# Nanobody replacements against a Portibacter RNA-binding protein

The binder covers a mostly helical surface of an RNA-binding protein from Portibacter, where hydrophobic side chains lie among charged ones and exposed backbone. All structures here are modeled, so every effect on binding is a prediction rather than a measurement.

Target sequence, possibly a single domain: MPIKDILSNFIKQNKITPGYYNAKVQQIWEAKMGPSVNKHTRSVILSKDQLYIKVDSAPLKNEFMLSKDKIIALLNKELGSEIIKKIFIN

Starting nanobody: QVQLQESGGGLVQAGGSLRLSCAASGSTSGIFYMGWYRQAPGKQREFVAISFTASTDYAGSVKGRFTISRDNAKNTVYLQMNSLEPEDTAVYYCNVNADFVLYWGQGTQVTVSA

The two are predicted to dock like this:
């Protein structure tokens, strides 16, 4: 790996890029939640350590409310670190 | 490492009933939801029904005729299909999300004759 690339990666790792984790979470959600869930998901937005999920299905909203800690744990596992601290489902 | 086994498809006359089953085996402790999709010849795969832990949802075209249920001890989802119409003819696929991994069954054929 060139020294330029090593320094660039170090800078990104030590300065949390605001858009990186937001984009990554959206990719994980789309890939992992399946067609039915994605059809009803209006938005997935990560701001700092708070995840905001908007859904248009009352059964799905209720299911996510019951599963908040599991969703946080599984998403953080896919992200590779403890980024998400809170989840809000609207 | 979840395996899905569908059963219960077949040929039935319009107005009749069928019950589909899908048994999940393997690493099933993380099942998030189980559900059914279907695909008619020449059409895209479409949602039929889904069972979450505490709630269910249905496609509008099957509400009142189809009922989804789960036996969590057996990790098995059922689709009771009543008042079948020729338009319900399709391959029915079991769909399971376990720990954010999507699993699809091989499908079971349902044919509804006039």
């Amino acid at each position: 790996m060139p020294i330029k690339d090593i320094l660039s990666n170090f800078i990104k790792q030590n300065k949390i890029t605001p858009g990186y984790y937001n984009a990554k979470v959206q990719q994980i959600w789309e890939a992992k939640m399946g067609p039915s869930v994605n059809k009803h998901t209006r938005s997935v937005i990560l701001s700092k350590d708070q995840l905001y999920i908007k859904v248009d299905s009352a059964p799905l909203k209720n299911e996510f409310m019951l599963s908040k800690d599991k969703i946080i744990a599984l998403l953080n596992k896919e992200l590779g670190s403890e980024i998400i601290k809170k989840i809000f489902i609207n | 490492q979840v395996q899905l086994q569908e059963s219960g498809g077949g040929l039935v006359q319009a107005g009749g009933s069928l019950r589909l089953s899908c048994a999940a085996s393997g690493s099933t402790s993380g099942i998030f939801y189980m559900g059914w999709y279907r695909q008619a010849p020449g059409k895209q795969r479409e949602f039929v029904a889904i069972s979450f832990t505490a709630s269910t949802d249905y496609a509008g075209s099957v509400k009142g005729r189809f009922t989804i249920s789960r036996d969590n001890a057996k990790n098995t989802v059922y689709l009771q299909m009543n008042s079948l119409e020729p338009e319900d003819t399709a391959v029915y696929y079991c769909n399971v999300n376990a720990d954010f991994v999507l699993y699809w069954g091989q499908g079971t054929q349902v044919t509804v004759s006039a």

Numbering is sequential along each chain, not by an antibody scheme. Each candidate makes replacements in the running best, initially the starting nanobody, and is compared with it.

## F52G, F100M and V101T

Binder F52 in CDR2 rests on target L60 and E63. In CDR3, F100 lies against target M33, I71 and L74, while V101 has no steady partner. Replacing all three weakens predicted binding. No reliable pose emerges, and the cause cannot be assigned to one replacement.

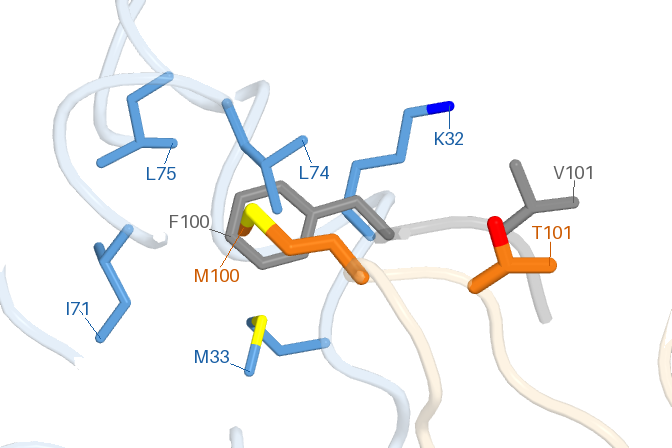
F100M and V101T near target M33, I71 and L74, with old side chains gray, new ones orange and target residues blue. Dashes in these pictures mark polar contacts in a single prediction; some don't hold up in repeat predictions, and the text doesn't count them.

## Y33D

Binder Y33 in CDR1 hydrogen-bonds to the backbone of target M33 and touches target V37. With aspartate, computed binding goes down. The pose is uncertain, but a short, charged side chain probably lacks both tyrosine's reach and its packing surface.

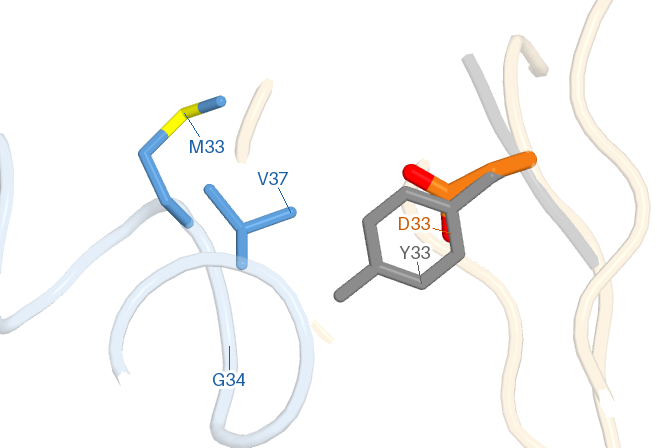
Y33D, laid onto the earlier pose, with target M33, G34 and V37.

## F52K and D99W

Binder F52 covers target L60 and E63, and D99 in CDR3 forms a salt bridge with target K70. This candidate comes out behind in the prediction, with no dependable pose. Losing the charge pair may matter, though the lysine could also be responsible.

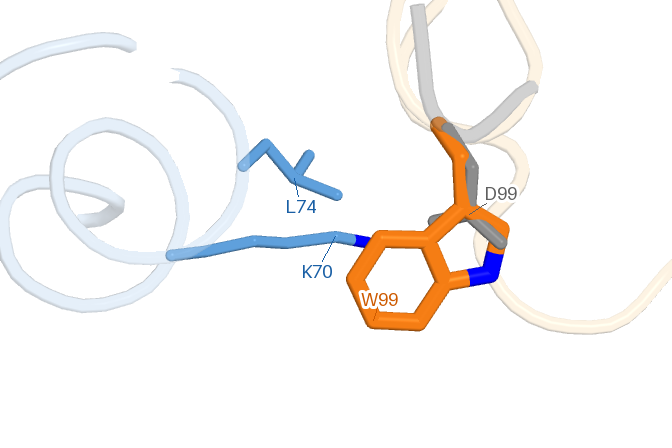
D99W, laid onto the earlier pose, with target K70 and L74.

## S55G, F100M and L102N

Binder S55 in CDR2 touches target P59, F100 meets target M33, I71 and L74, and L102 in CDR3 rests on target G34. Predicted affinity is higher, and all three replacements enter the running best. M100 lies along target K32, M33, L74 and L75, while G55 and N102 only graze the surface. Flexible methionine may suit this hydrophobic patch, but its contribution is not isolated.

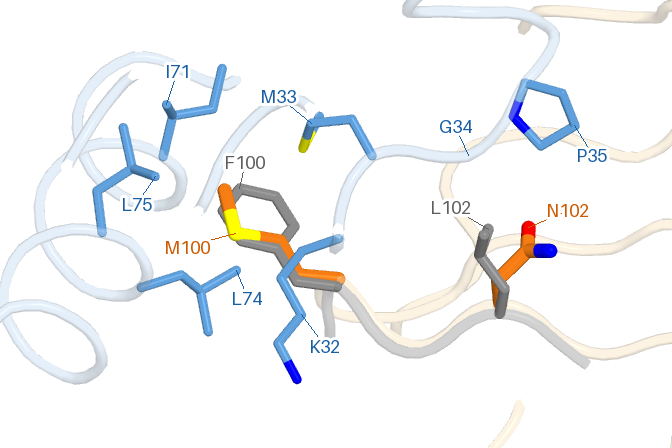
F100M and L102N with target K32, M33, G34, P35, L74 and L75.

## G30R

Binder G30 in CDR1 only brushes target K70. Arginine here is inferior by the score. It forms a salt bridge with target E63, but binder A54 loses its backbone hydrogen bond to that glutamate, and binder N97 and M100 lose hold of target K32. The new charge pair apparently costs more than it supplies.

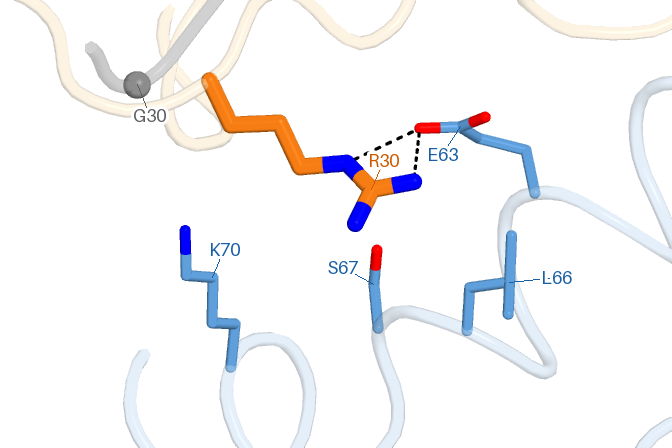
G30R with target E63, S67 and K70.

## F32V

Binder F32 in CDR1 now sits among target M33, V37, L60, E63 and F64. Predicted binding is much weaker with valine. No trustworthy pose remains, which suggests that hydrophobicity is not enough without the ring's size.

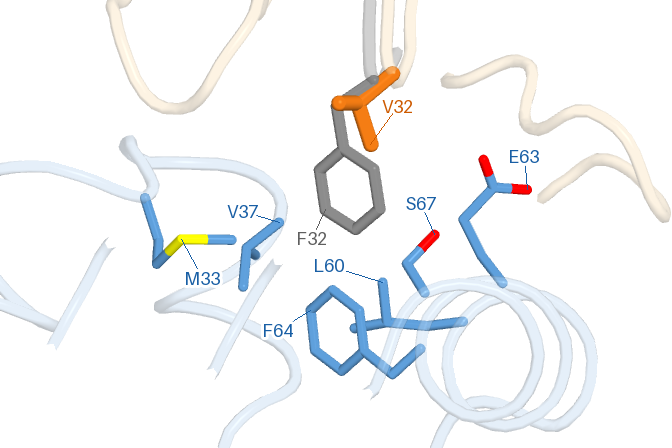
F32V with target M33, V37, L60, E63 and F64.

## I50V

Binder I50 in CDR2 leans on target S36. Valine comes out ahead in the prediction and is kept. It preserves that contact, and binder N95 now meets target P35. Removing one carbon may let the surfaces settle closer.

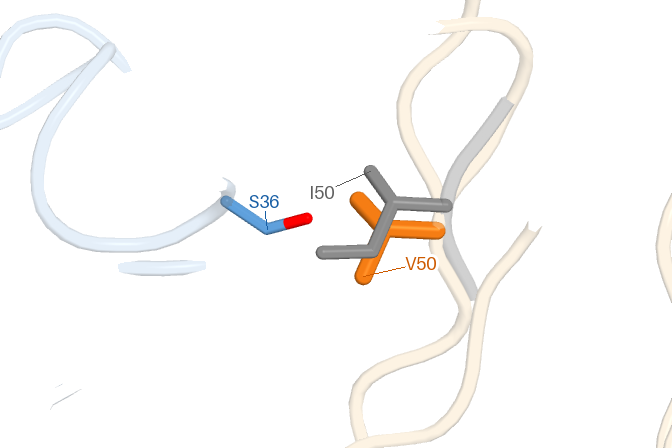
I50V beside target S36.

## F52W

Binder F52 lies over target P59, L60 and E63. With tryptophan, computed binding goes up, giving a new running best. The larger ring also reaches target S36 and V37, and binder Y33 gains a hydrogen bond to the backbone of target S36. Broader coverage plausibly helps in this pose, although binder D57 trades its hydrogen bond to target H40 for packing.

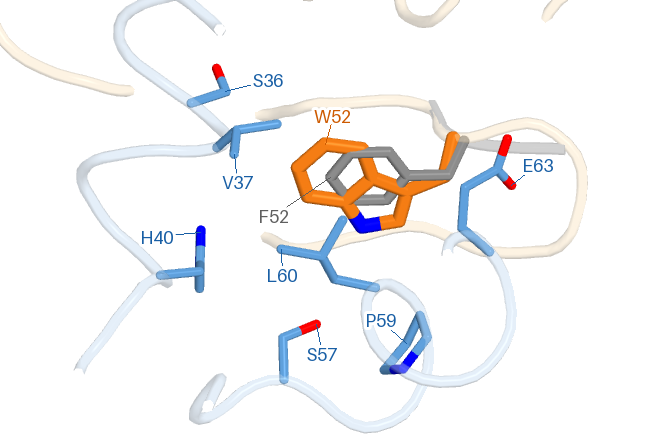
F52W with target S36, V37, P59, L60 and E63.

## G30R and W52G

Binder G30 skims target K70, while W52 spans target S36, V37, P59, L60 and E63. Predicted affinity is far lower for this pair. The pose shifts: R30 pairs with target E63, G52 has no steady contact, and binder Y33 and Y37 lose their hydrogen bonds to target S36. Arginine was unfavorable alone, so the drop cannot simply be blamed on removing the ring.

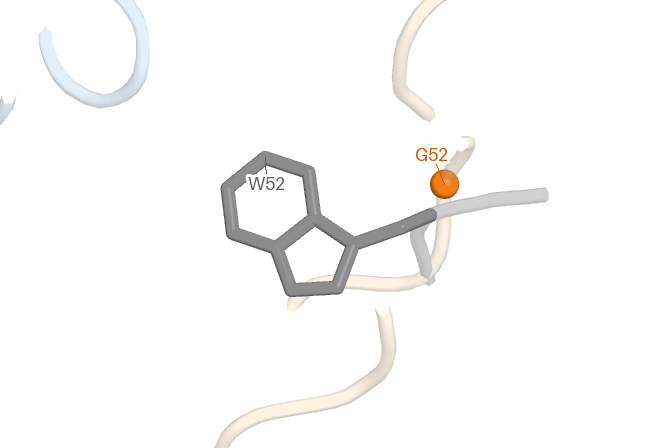
W52G, with the old binder laid onto the new pose and no target residue close enough to draw.

## T56G

Binder T56 in CDR2 makes only glancing contact with target P59. Glycine leaves predicted binding about the same and is not adopted. It grazes the same proline, so the threonine side chain seems to contribute little.

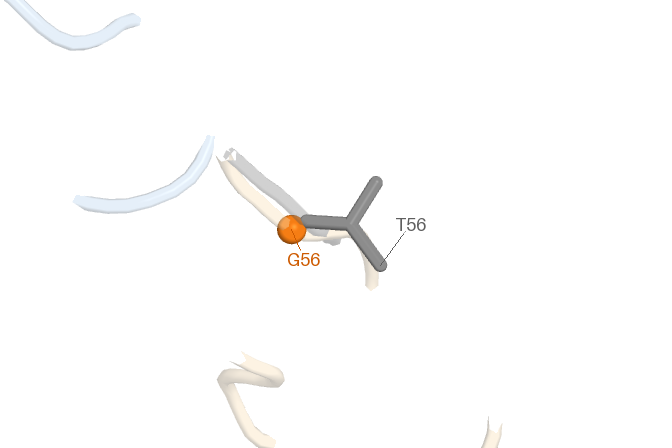
T56G, with no target residue close enough to draw.

## M100F

Binder M100 rests on target K32, M33, L74 and L75. Restoring phenylalanine is about level by the score, and methionine stays. The ring exchanges target L75 for K70, binder F32 gains target V37, and binder D99 loses its salt bridge. These changes may roughly cancel.

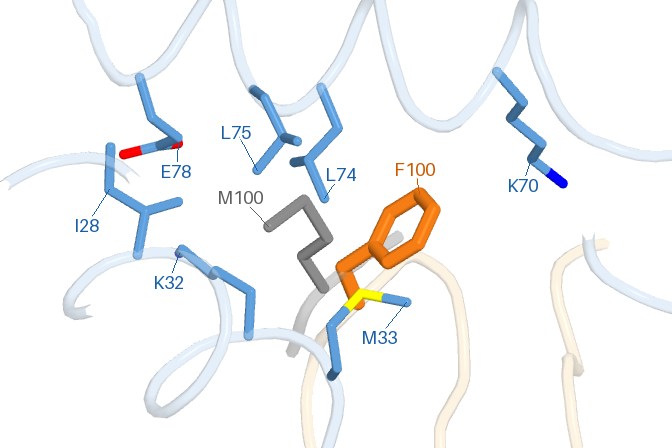
M100F with target K32, M33, K70, L74 and L75.

## G30R, Y33A and V101T

Binder G30 and V101 lightly touch target K70 and K32, respectively. Binder Y33 hydrogen-bonds to the backbone of target M33 and S36 and lies against S36 and V37. The candidate falls far behind in the prediction. R30 engages target E63 and S67, but neither A33 nor T101 holds a steady contact. Losing the tyrosine is a likely contributor, consistent with Y33D, though not separable here.

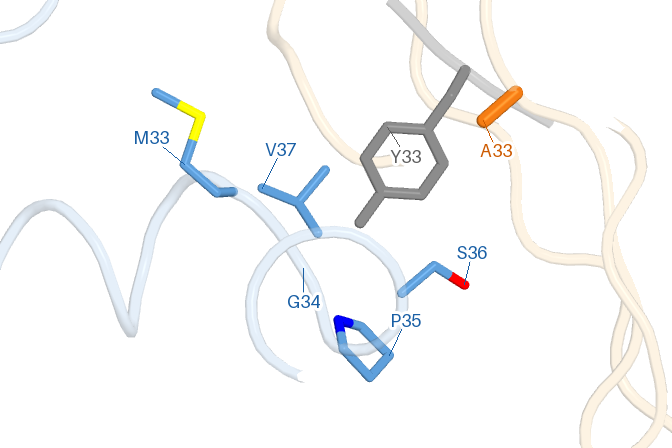
Y33A with target M33, S36 and V37.

## W52G and T56G

Binder W52 covers target S36, V37, P59, L60 and E63, and T56 brushes target P59. The double glycine is superior by the score and becomes the running best. Both new residues scarcely reach the target, but binder F32 moves from target E63 and F64 to S67, K70 and I71.

A smaller, more flexible CDR2 may permit this different seating. T56G was neutral alone, and glycine at 52 appeared in losing combinations earlier, so the benefit seems to depend on context.

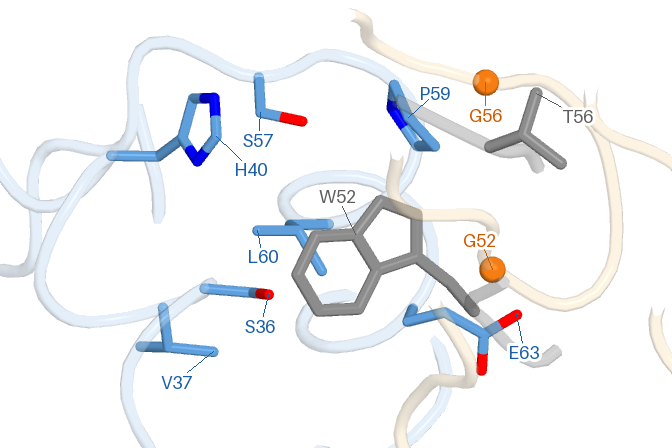
W52G and T56G with target S36, V37, P59, L60 and E63.

## D57N and N97Y

Binder D57 in CDR2 hydrogen-bonds to target S57 and rests against it and P59. Binder N97 in CDR3 bonds to the backbone of target K32 and M33. Computed binding goes down sharply, leaving no reliable pose. Tyrosine may be too bulky for the backbone site, but the lost aspartate charge could also count.

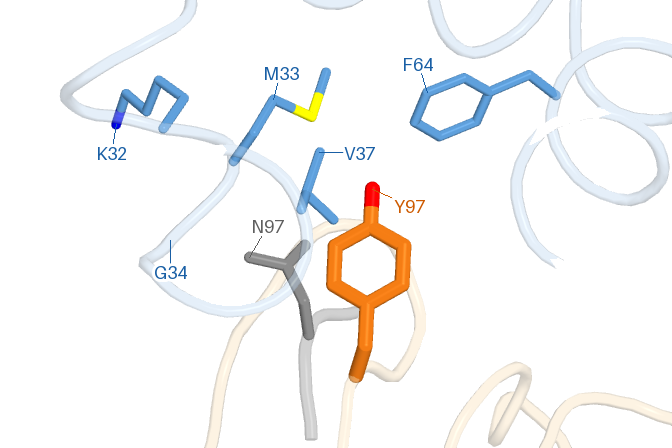
N97Y with target K32, M33 and G34.

## M100F with the glycine-rich CDR2

Binder M100 still contacts target K32, M33, L74 and L75. This time phenylalanine makes predicted binding much weaker. F100 takes up target K70, I71 and L74, while binder F32 loses those same residues and returns to target E63 and F64. The rings seem to compete for one patch, which would explain why the replacement was tolerated when F32 sat elsewhere.

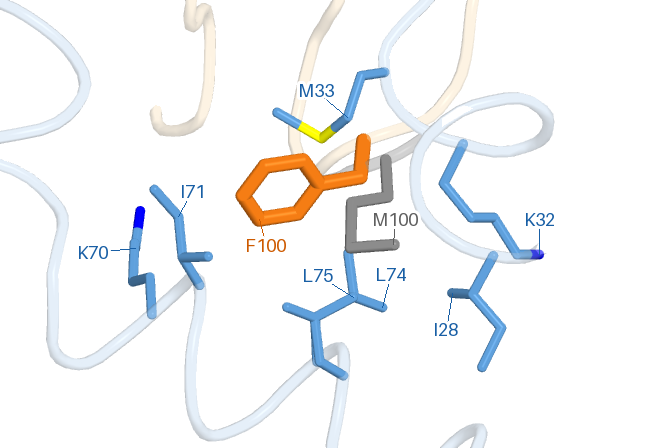
M100F with target M33, K70, I71 and L74.

## V50Y and N95I

Binder V50 touches target S36 and L60, and N95 in CDR3 skims target P35 and S36. This candidate is far inferior by the score, and its pose is unresolved. Crowding by tyrosine would fit the earlier preference for valine over isoleucine, but N95I is not tested separately.

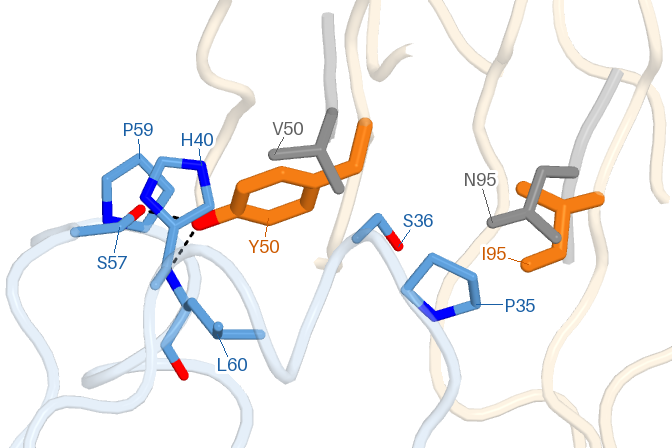
V50Y and N95I with target P35, S36 and L60.

## S29D, F32A and D57T

Binder S29 in CDR1 grazes target K70, F32 nestles among target M33, S67, K70, I71 and L74, and D57 bonds to target S57. Predicted affinity is much lower, and no credible pose is found. Removing the ring is a plausible cause given F32V, though either other replacement may add to it.

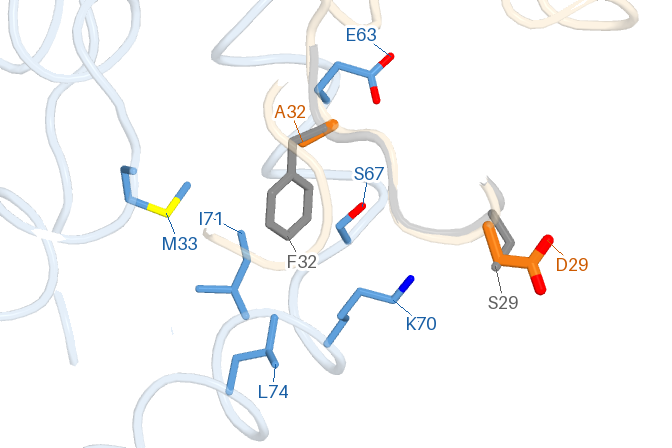
F32A and S29D, laid onto the earlier pose, with target M33, K70, I71 and L74.

## D57Y

Binder D57 sits against target S57 and P59, hydrogen-bonding to the serine. With tyrosine alone, computed binding drops steeply. There is no dependable pose to inspect, but a large ring probably cannot reproduce that close polar contact.

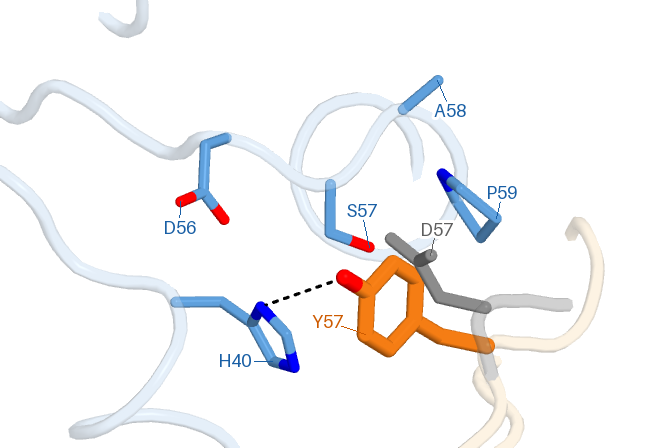
D57Y with target H40, S57 and P59.

## T53N and M100L

Binder T53 in CDR2 hydrogen-bonds to target E63 through both backbone and side chain, and M100 touches target K32, M33, L74 and L75. The pair comes out behind in the prediction. N53 keeps only the backbone bond, L100 misses target L75, and binder F32 loses target K70. Either replacement could account for the decline.

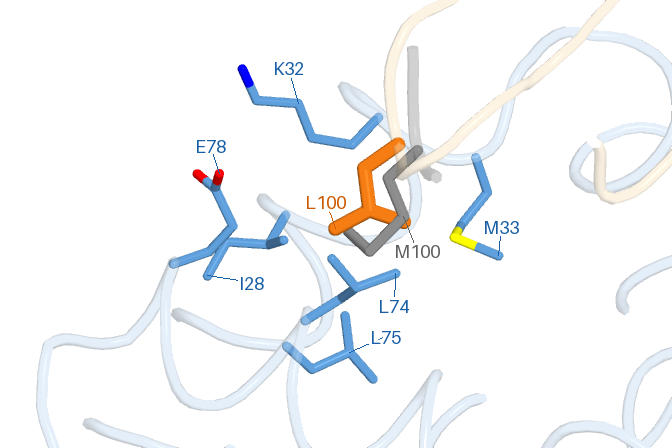
M100L with target K32, M33, L74 and L75.

## What the predictions favor on this target

The overall best carries I50V, F52G, S55G, T56G, F100M and L102N. Its predicted binding is far stronger than the starting nanobody's, and its interface is modeled with confidence.

Its sequence: QVQLQESGGGLVQAGGSLRLSCAASGSTSGIFYMGWYRQAPGKQREFVAVSGTAGGDYAGSVKGRFTISRDNAKNTVYLQMNSLEPEDTAVYYCNVNADMVNYWGQGTQVTVSA

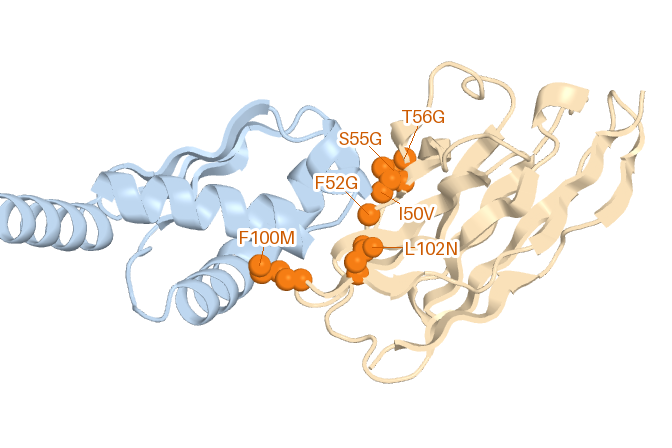
The final complex, with the target pale blue, the binder pale orange and side chains that differ from the start as orange spheres.

The predictions favor an aromatic ring at binder 32 against target M33, I71 and L74, with flexible methionine beside it at 100 reaching target L75. They also favor tyrosine at binder 33, which combines packing with a hydrogen bond to the target backbone.

Short polar side chains surround this core: binder T53 meets target E63, D57 meets target S57, N97 meets the backbone of target K32 and M33, and D99 pairs with target K70. Of these, only D57 is tested alone. Framework Y37, F47 and W104, never varied, cover target P35, S36, K39 and H40.

In CDR2, the models prefer compact valine at 50 and glycines at 52, 55 and 56 as a set, although tryptophan at 52 supports another seating. They disfavor shrinking binder 32 or 33, arginine at 30 despite its salt bridge, tyrosine at 57, and a second ring at 100 once F32 occupies the patch around target I71.